Substitutions in a minibinder against a Phytophthora RxLR effector protein

Target, Phytophthora RxLR effector protein: MQGRGKTKAIATKLEKQLFAEWEAKQYTPDHIFRAVGLKNFYGDATGPILSDPVLKFWVRYMNEFNTKHPDKRTTIFETLRKNYGDEALVGMLVATKKAPKTKTAAKSLESQLLRKWLRDGLQPKEVVLWMNKDKSGEILNTYTRLFQAKWPNSA

Starting binder, 94 residues: MDEKKREEILKKLEELLKKLLEEYKDNEDVQELLEAILEYLRKNPPDDYDDAFDRILDHFANYLIENDGENEEDLEKLYDIIEEAYKKYKKKNQ

Predicted complex (target, then binder):
């Protein structure tokens, strides 16, 4: 879907100039995430952050930064988790999985979270501490099945 | 790391991604996503299927957020296909 007209062309030029300034100062994606207010604007992570135009703008910067600095590559998942923590991230995922436009992005981020917990060896009883917003228990049930599949006889 | 195993994993993933590129040949946005994933995996051959799937998940989130969920239905189907393939590949390589 291309051809948004003159307004997009002007915004693209200004965006490139801003990215060049940030690159010259070597501002990391994590620094910019906070500088543009994404951390504090969605402090409880229950709002529509995944559809926020500021987040999309930040993602474009992160992509350019990652291309130029592959050894310092970061991801949306790692940035969200670092700035909000696991409990708030669970709440965001529950909310955004219900919205049609953010469902698959939320599924991807949820899978990354569950796989992170699995790599860290966290038991279901440990992750339940972050599940206040998972009222249906769907995320906890999914994680419990993953944990049991990997360690079927763990105590 | 076993270079032969890394090559086998990459070949299986290339086979899957090329099949999906053909299946979605009329969707330029899906083409862009799949080509980005394929290019990344070729430059950064994964150590195992878990590593590969993590990188694929990252590309999905990146694309969907950057593009306001355009093509959500096709991308959800694509996601489910890749997830099922990952489960099968991991099970065979217990």
């Amino acid at each position: 879907m291309q051809g948004r007209g003159k307004t997009k062309a002007i915004a693209t030029k200004l965006e490139k100039q801003l990215f060049a300034e940030w690159e010259a100062k070597q501002y990391t994606p994590d620094h910019i995430f906070r500088a543009v207010g994404l951390k504090n604007f969605y402090g409880d992570a229950t709002g529509p952050i995944l559809s926020d135009p500021v987040l999309k703008f930040w993602v474009r910067y992160m992509n350019e930064f990652n291309t130029k600095h592959p050894d310092k590559r970061t991801t949306i998942f790692e940035t969200l988790r670092k700035n909000y923590g696991d409990e708030a991230l669970v709440g965001m995922l529950v909310a955004t999985k219900k919205a049609p436009k953010t469902k698959t992005a939320a599924k991807s981020l949820e899978s990354q979270l569950l796989r992170k917990w699995l790599r860290d060896g966290l038991q279901p009883k440990e992750v339940v501490l972050w599940m206040n917003k998972d009222k249906s228990g769907e995320i906890l049930n999914t994680y419990t099945r993953l944990f049991q599949a990997k360690w079927p006889n763990s105590a | 790391m076993d270079e032969k195993k890394r090559e086998e994993i990459l070949k299986k993933l290339e086979e899957l991604l090329k099949k999906l590129l053909e299946e979605y040949k009329d969707n330029e946005d899906v083409q862009e996503l799949l080509e980005a994933i394929l290019e990344y995996l070729r430059k950064n051959p994964p150590d195992d299927y878990d590593d590969a799937f993590d990188r694929i998940l990252d590309h999905f989130a990146n694309y969907l957020i950057e593009n306001d969920g355009e093509n959500e239905e096709d991308l959800e189907k694509l996601y489910d296909i890749i997830e099922e393939a990952y489960k099968k590949y991991k099970k065979k390589n217990q």

The site is largely helical and rich in lysine and arginine. Binder helix 3 runs past target Lys56, Arg73, Arg115 and Arg119, with binder Ile65 against target Leu55 and Ile76. Binder helix 4 meets target Lys103, Thr104 and Lys107. All structures and binding effects here come from computation, not experiment. Each candidate is built on and compared with the best design so far, and its substitutions are dropped unless stated otherwise.

1. After E70M and E76W, the binder is predicted to bind far more loosely. Loop position 70 has no stable contact before or after. On helix 4, Trp76 lies against target Lys103, Thr104 and Lys107 but cannot form the salt bridges Glu76 makes to the lysines, a plausible cause.

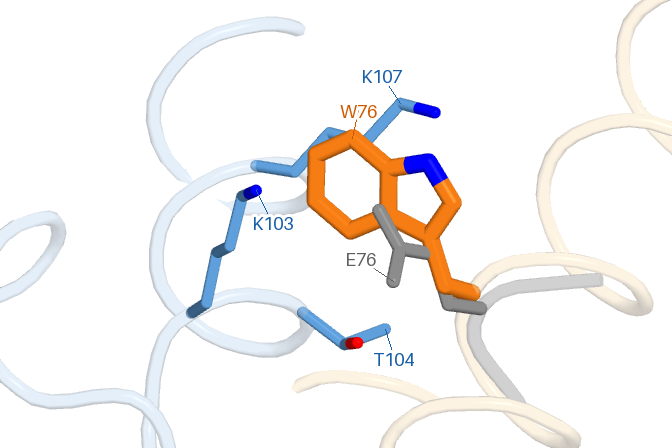
E76W beside target Lys103, Thr104 and Lys107, with the old side chain gray, the new one orange and target residues blue. Throughout, dashed lines are the polar contacts of just the one model drawn; the text counts only contacts that most of the models share.

2. The D58I, F60L, E66G variant seems, in the model, to bind much less strongly. These helix 3 substitutions remove the Asp58 salt bridge to target Arg73 and the Glu66 contacts with target Arg60 and Asn63. The binder docks differently, with Ile58 against target Trp22, Val36, Val54 and Phe57, and Leu60, formerly a marginal Phe, against target Leu14. No single substitution can be blamed.

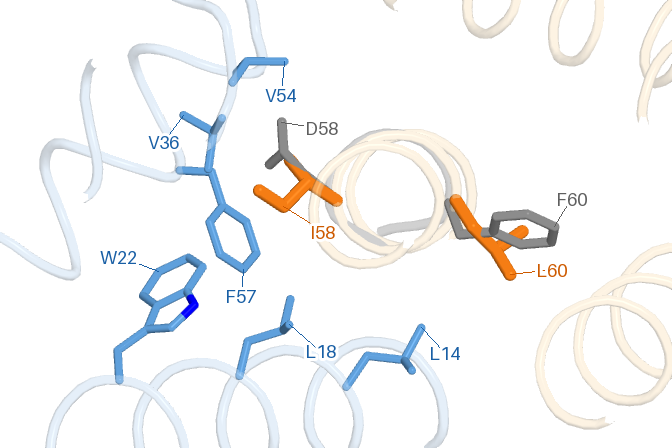
D58I and F60L near target Leu14, Trp22, Val36 and Phe57, with the old binder overlaid on the new pose.

3. Predicted affinity for the I65M, Y79Q, Y86E variant goes down sharply. Met65 keeps target Leu55 but exchanges Ile76 and Ala105 for Leu50 and Val59. Gln79 retains a hydrogen bond to the target Lys107 backbone but loses the ring's packing against Thr104 and Lys107. Glu86 turns a hydrogen bond with target Arg115 into a salt bridge, which may not compensate for the disturbed packing.

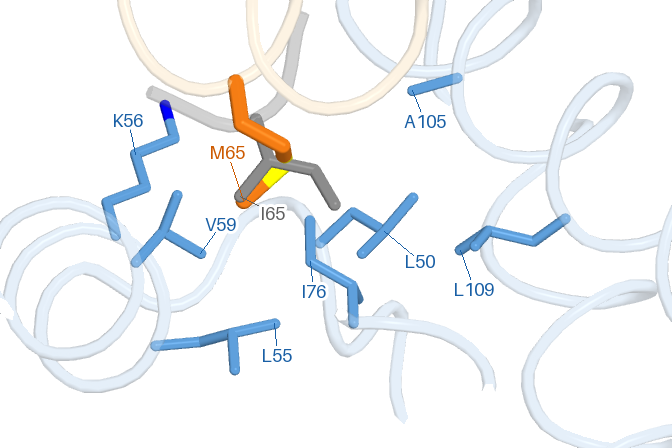
I65M among target Leu50, Leu55, Val59, Ile76 and Ala105.

4. The computed outcome of E76D is a more stable complex. Asp76 keeps the salt bridges to target Lys103 and Lys107 and adds a hydrogen bond to Thr104, suggesting that the shorter acid fits better. Elsewhere, binder Asp58 gains a hydrogen bond to target Gln112, while binder Asp50 loses Arg115. E76D is carried forward.

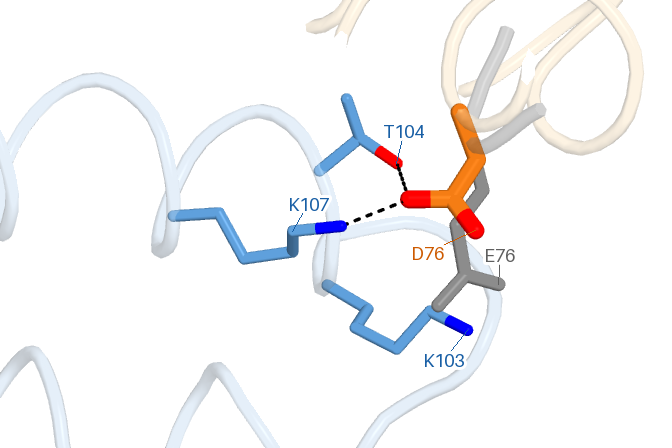
E76D with target Lys103, Thr104 and Lys107.

5. The predicted effect of K87E is that binding gets neither stronger nor weaker. Neither side chain makes a lasting contact from this helix 4 position, so the reversed charge apparently finds no partner.

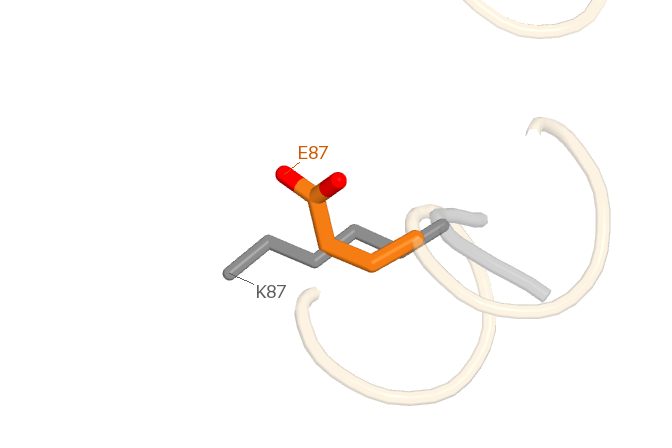
K87E, with no target residue near enough to be drawn.

6. Should the binder carry L64I, N71E and Y79V, its affinity is expected to fall steeply. Ile64 preserves contact with target Thr104 and Ala105, and loop residue 71, previously free, now meets target Pro100 and Lys101. Val79 still touches target Lys107 but loses the hydrogen bond to its backbone and the contact with Ser108. As in candidate 3, losing the tyrosine may matter, though it is not isolated.

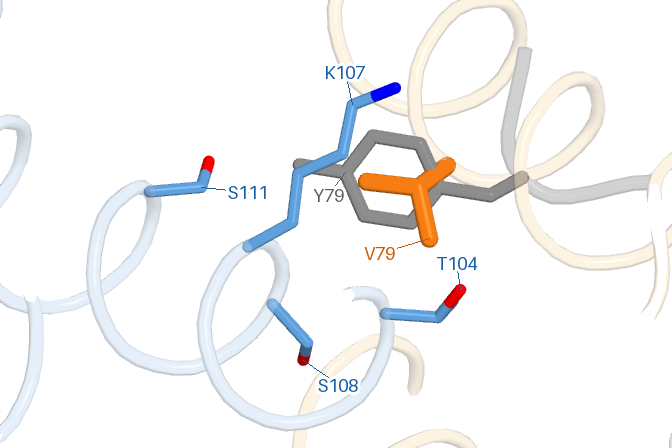
Y79V near target Thr104, Lys107, Ser108 and Ser111.

7. After D68Q and D76L, the binder is predicted to bind more loosely. Loop residue 68 trades its salt bridge with target Lys56 for a hydrogen bond to the Leu50 backbone and contact with Ser51. Leu76 only grazes target Thr104 and Lys107. Both substitutions remove an acid paired with lysine, and either could account for the decline.

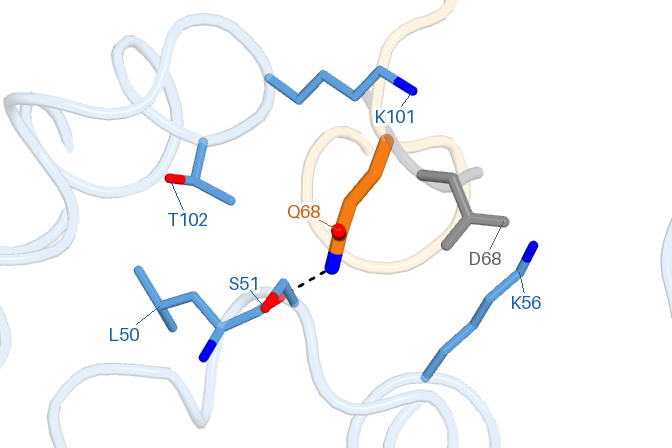
D68Q near target Leu50, Ser51 and Lys56.

8. The D58Y, D76Y variant appears, by computation, to bind much less strongly. Tyr58 stays against target Thr75 but loses the Arg73 salt bridge and Gln112 hydrogen bond. Tyr76 rests on target Lys103, Thr104 and Lys107 without the aspartate's polar bonds. Aromatic contact seems a poor replacement for charge pairing here.

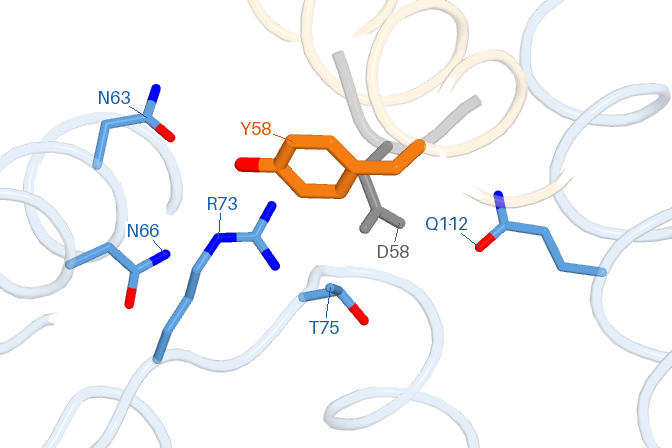
D58Y near target Arg73, Thr75 and Gln112.

9. Predicted affinity for the L57S, N71E, K87E variant goes up. On helix 3, Ser57 remains against target Ser108 and Gln112, giving up a backbone hydrogen bond to Ser108 and gaining a hydrogen bond to Arg115. A small hydroxyl may suit these polar neighbours better than leucine. Glu71 touches target Pro100, and Glu87 now forms a salt bridge with target Arg145 and contacts Leu146. Since K87E alone changes little, any benefit from it presumably depends on its companions. All three are carried forward.

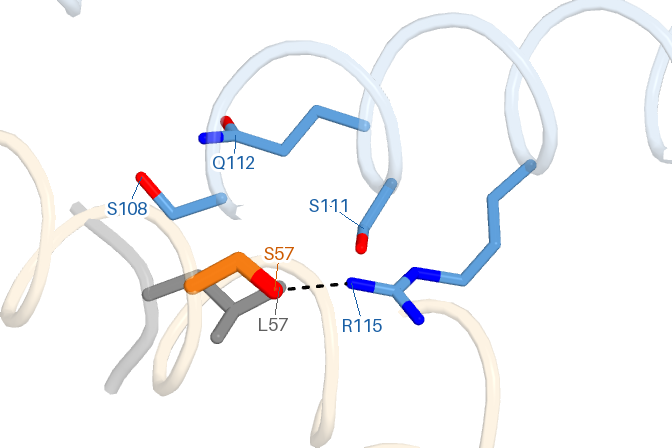
L57S with target Ser108, Ser111, Gln112 and Arg115.

10. In the model, D58H destabilizes the complex. His58 touches target Thr75 as Asp58 does, but the binder shifts, and its Asp54 and Ser57 lose their bonds to target Arg115. A larger, non-acidic residue may sit poorly near target Arg73, consistent with the isoleucine and tyrosine variants.

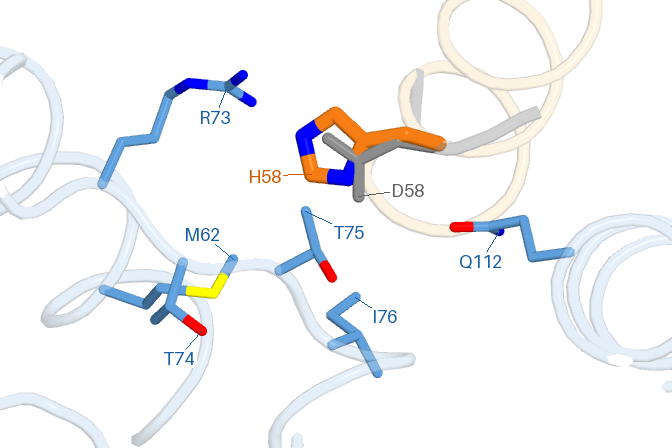
D58H near target Arg73, Thr75 and Gln112.

11. The expected effect of N62Y is that binding gets much weaker. On helix 3, Tyr62 keeps the hydrogen bond to target Asn63 and adds packing against Val59 and Asn63. These contacts do not explain the loss, though the ring may be too bulky.

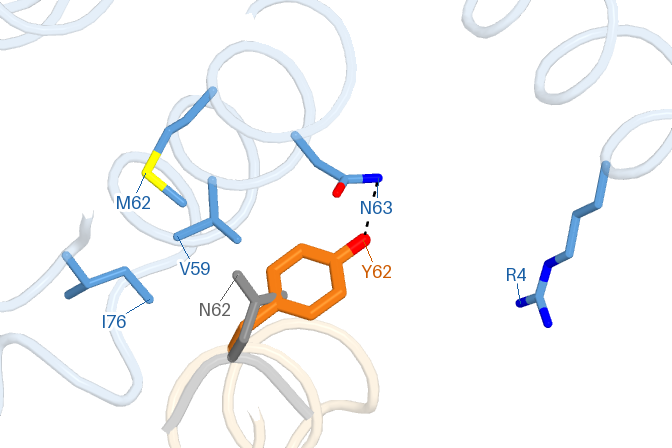
N62Y near target Val59, Met62 and Asn63.

12. Should the binder carry R55E and K90L, its affinity is predicted to rise. On helix 3, Glu55 replaces a like-charge encounter with target Arg73 by a salt bridge. On helix 4, Leu90 removes a positive charge beside target Lys150 and nestles against Leu146, Ala149 and Lys150. Binder Asp50 and Asp51 also gain salt bridges to target Lys150 and Arg119, respectively. Relief of repulsion plausibly contributes at both positions, although their shares are unknown. Both substitutions are carried forward.

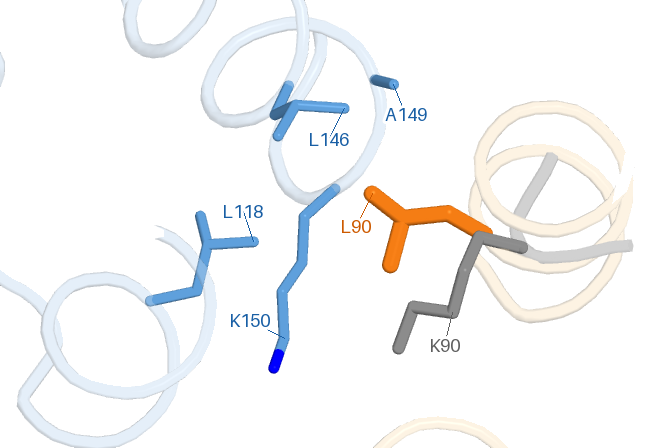
K90L with target Leu118, Leu146, Ala149 and Lys150.

13. After E83I, the binder is predicted to bind about as before. This helix 4 position loses a hydrogen bond to target Ser111 and a salt bridge to Arg115, and Ile83 makes no lasting contact. The bridge may be dispensable because other binder residues also engage Arg115.

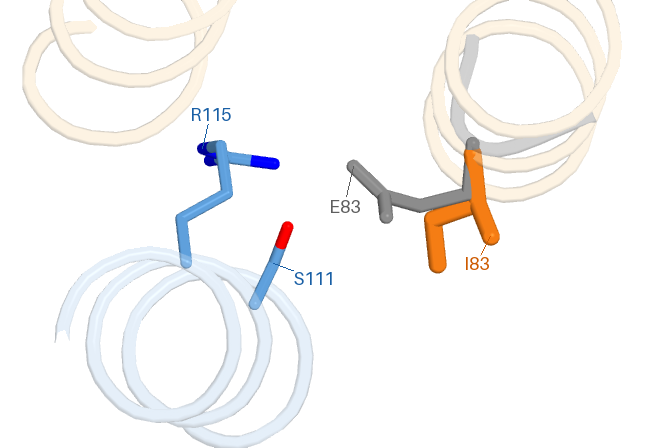
E83I near target Ser111 and Arg115.

14. The D29Y variant seems, in the model, to bind about as strongly as the best design so far. Position 29, on helix 2, has no persistent target contact with either side chain.

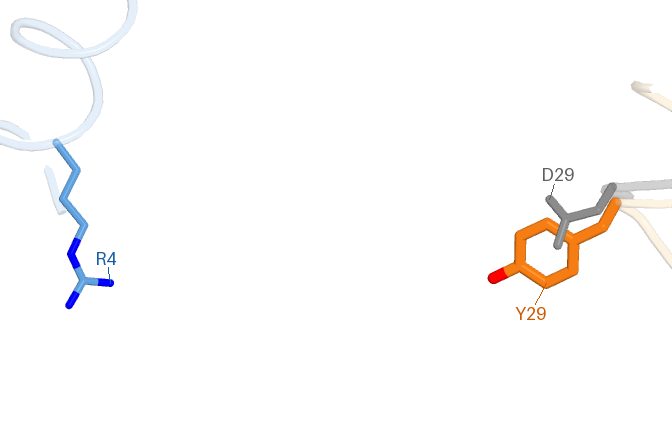
D29Y near target Arg4.

15. Predicted affinity for the K91E variant stays about the same. Lys91, on helix 4, lies against target Ala149, whereas Glu91 only brushes it, suggesting that this peripheral contact contributes little.

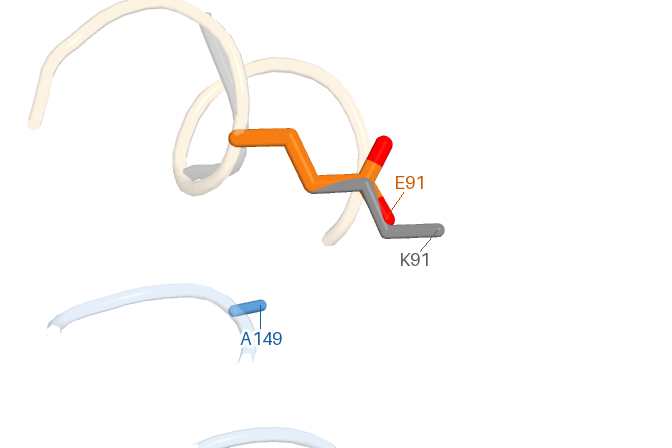
K91E beside target Ala149.

16. Together, N62V, L75V and D80H leave the modelled stability of the complex essentially unchanged. Val62 exchanges the hydrogen bond to target Asn63 for contact with Ile76, and position 75 remains marginal to target Thr104. His80 loses the salt bridge to target Lys107, but binder Glu83 picks one up, so the changes may offset each other. Position 62 appears to accept a compact residue more readily than tyrosine.

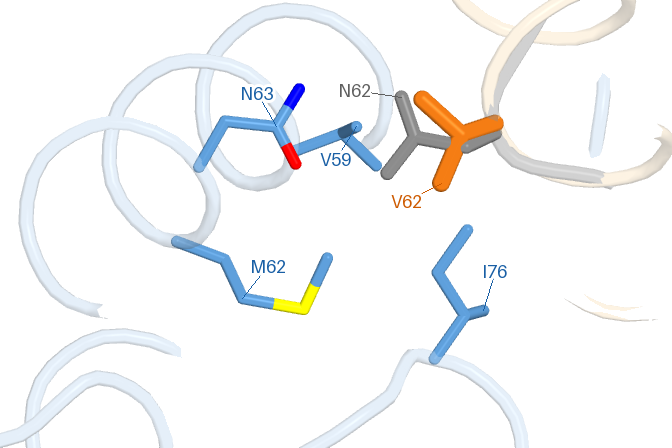
N62V near target Val59, Asn63 and Ile76.

17. The predicted effect of E83M is that binding gets neither stronger nor weaker. Met83 rests against target Ser111 without the glutamate's hydrogen bond or its Arg115 salt bridge. As with isoleucine, the acid appears optional here.

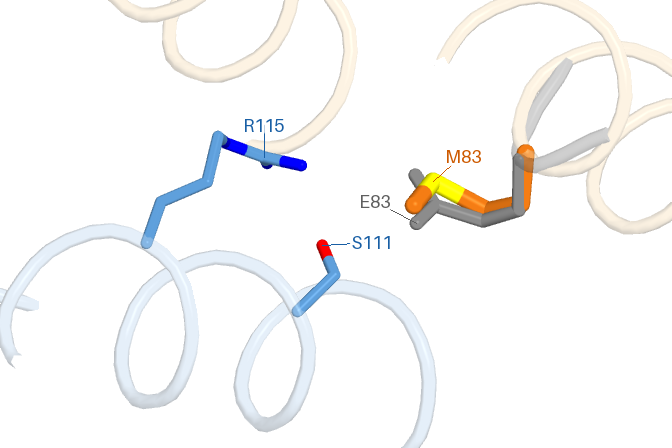
E83M near target Ser111 and Arg115.

The best design overall is candidate 12, which carries R55E, L57S, N71E, E76D, K87E and K90L. Its interface is modelled with confidence, and it is predicted to bind far better than the starting binder.

Final binder: MDEKKREEILKKLEELLKKLLEEYKDNEDVQELLEAILEYLRKNPPDDYDDAFDEISDHFANYLIENDGEEEEDLDKLYDIIEEAYEKYLKKNQ

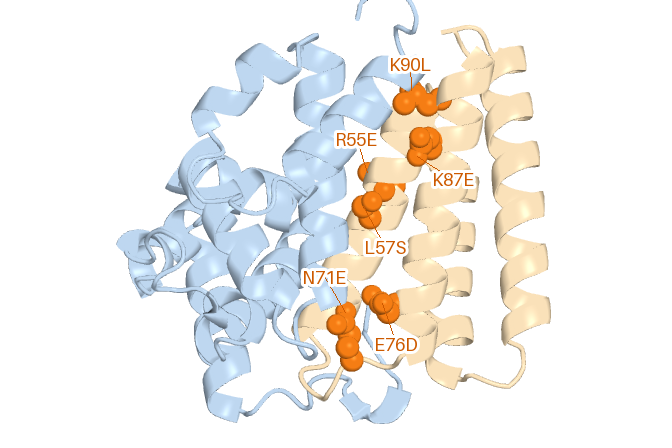
The final complex, with the target pale blue, the binder pale orange and side chains that differ from the start as orange spheres.

For this target, the predictions favor acids facing its basic residues. The clearest cases are binder Asp76, between target Lys103 and Lys107, and binder Asp58, near target Arg73. Binder Glu55, Asp68 and Glu87 pair with target Arg73, Lys56 and Arg145, and Asp54 with Arg115 and Arg119, though their individual benefits are not established. With similar caution, the predictions favor a small polar residue at binder position 57, and nonpolar packing from binder Ile65 against target Leu55 and Ile76, Tyr79 against target Lys107 and Ser108, and Leu90 against target Leu146 and Ala149. They argue against aromatic or hydrophobic replacements at binder positions 58 and 76, a bulky ring at 62, and positive charges facing target Arg73 or Lys150. Binder positions 29, 83 and 91 tolerate the substitutions tried, with no predicted gain.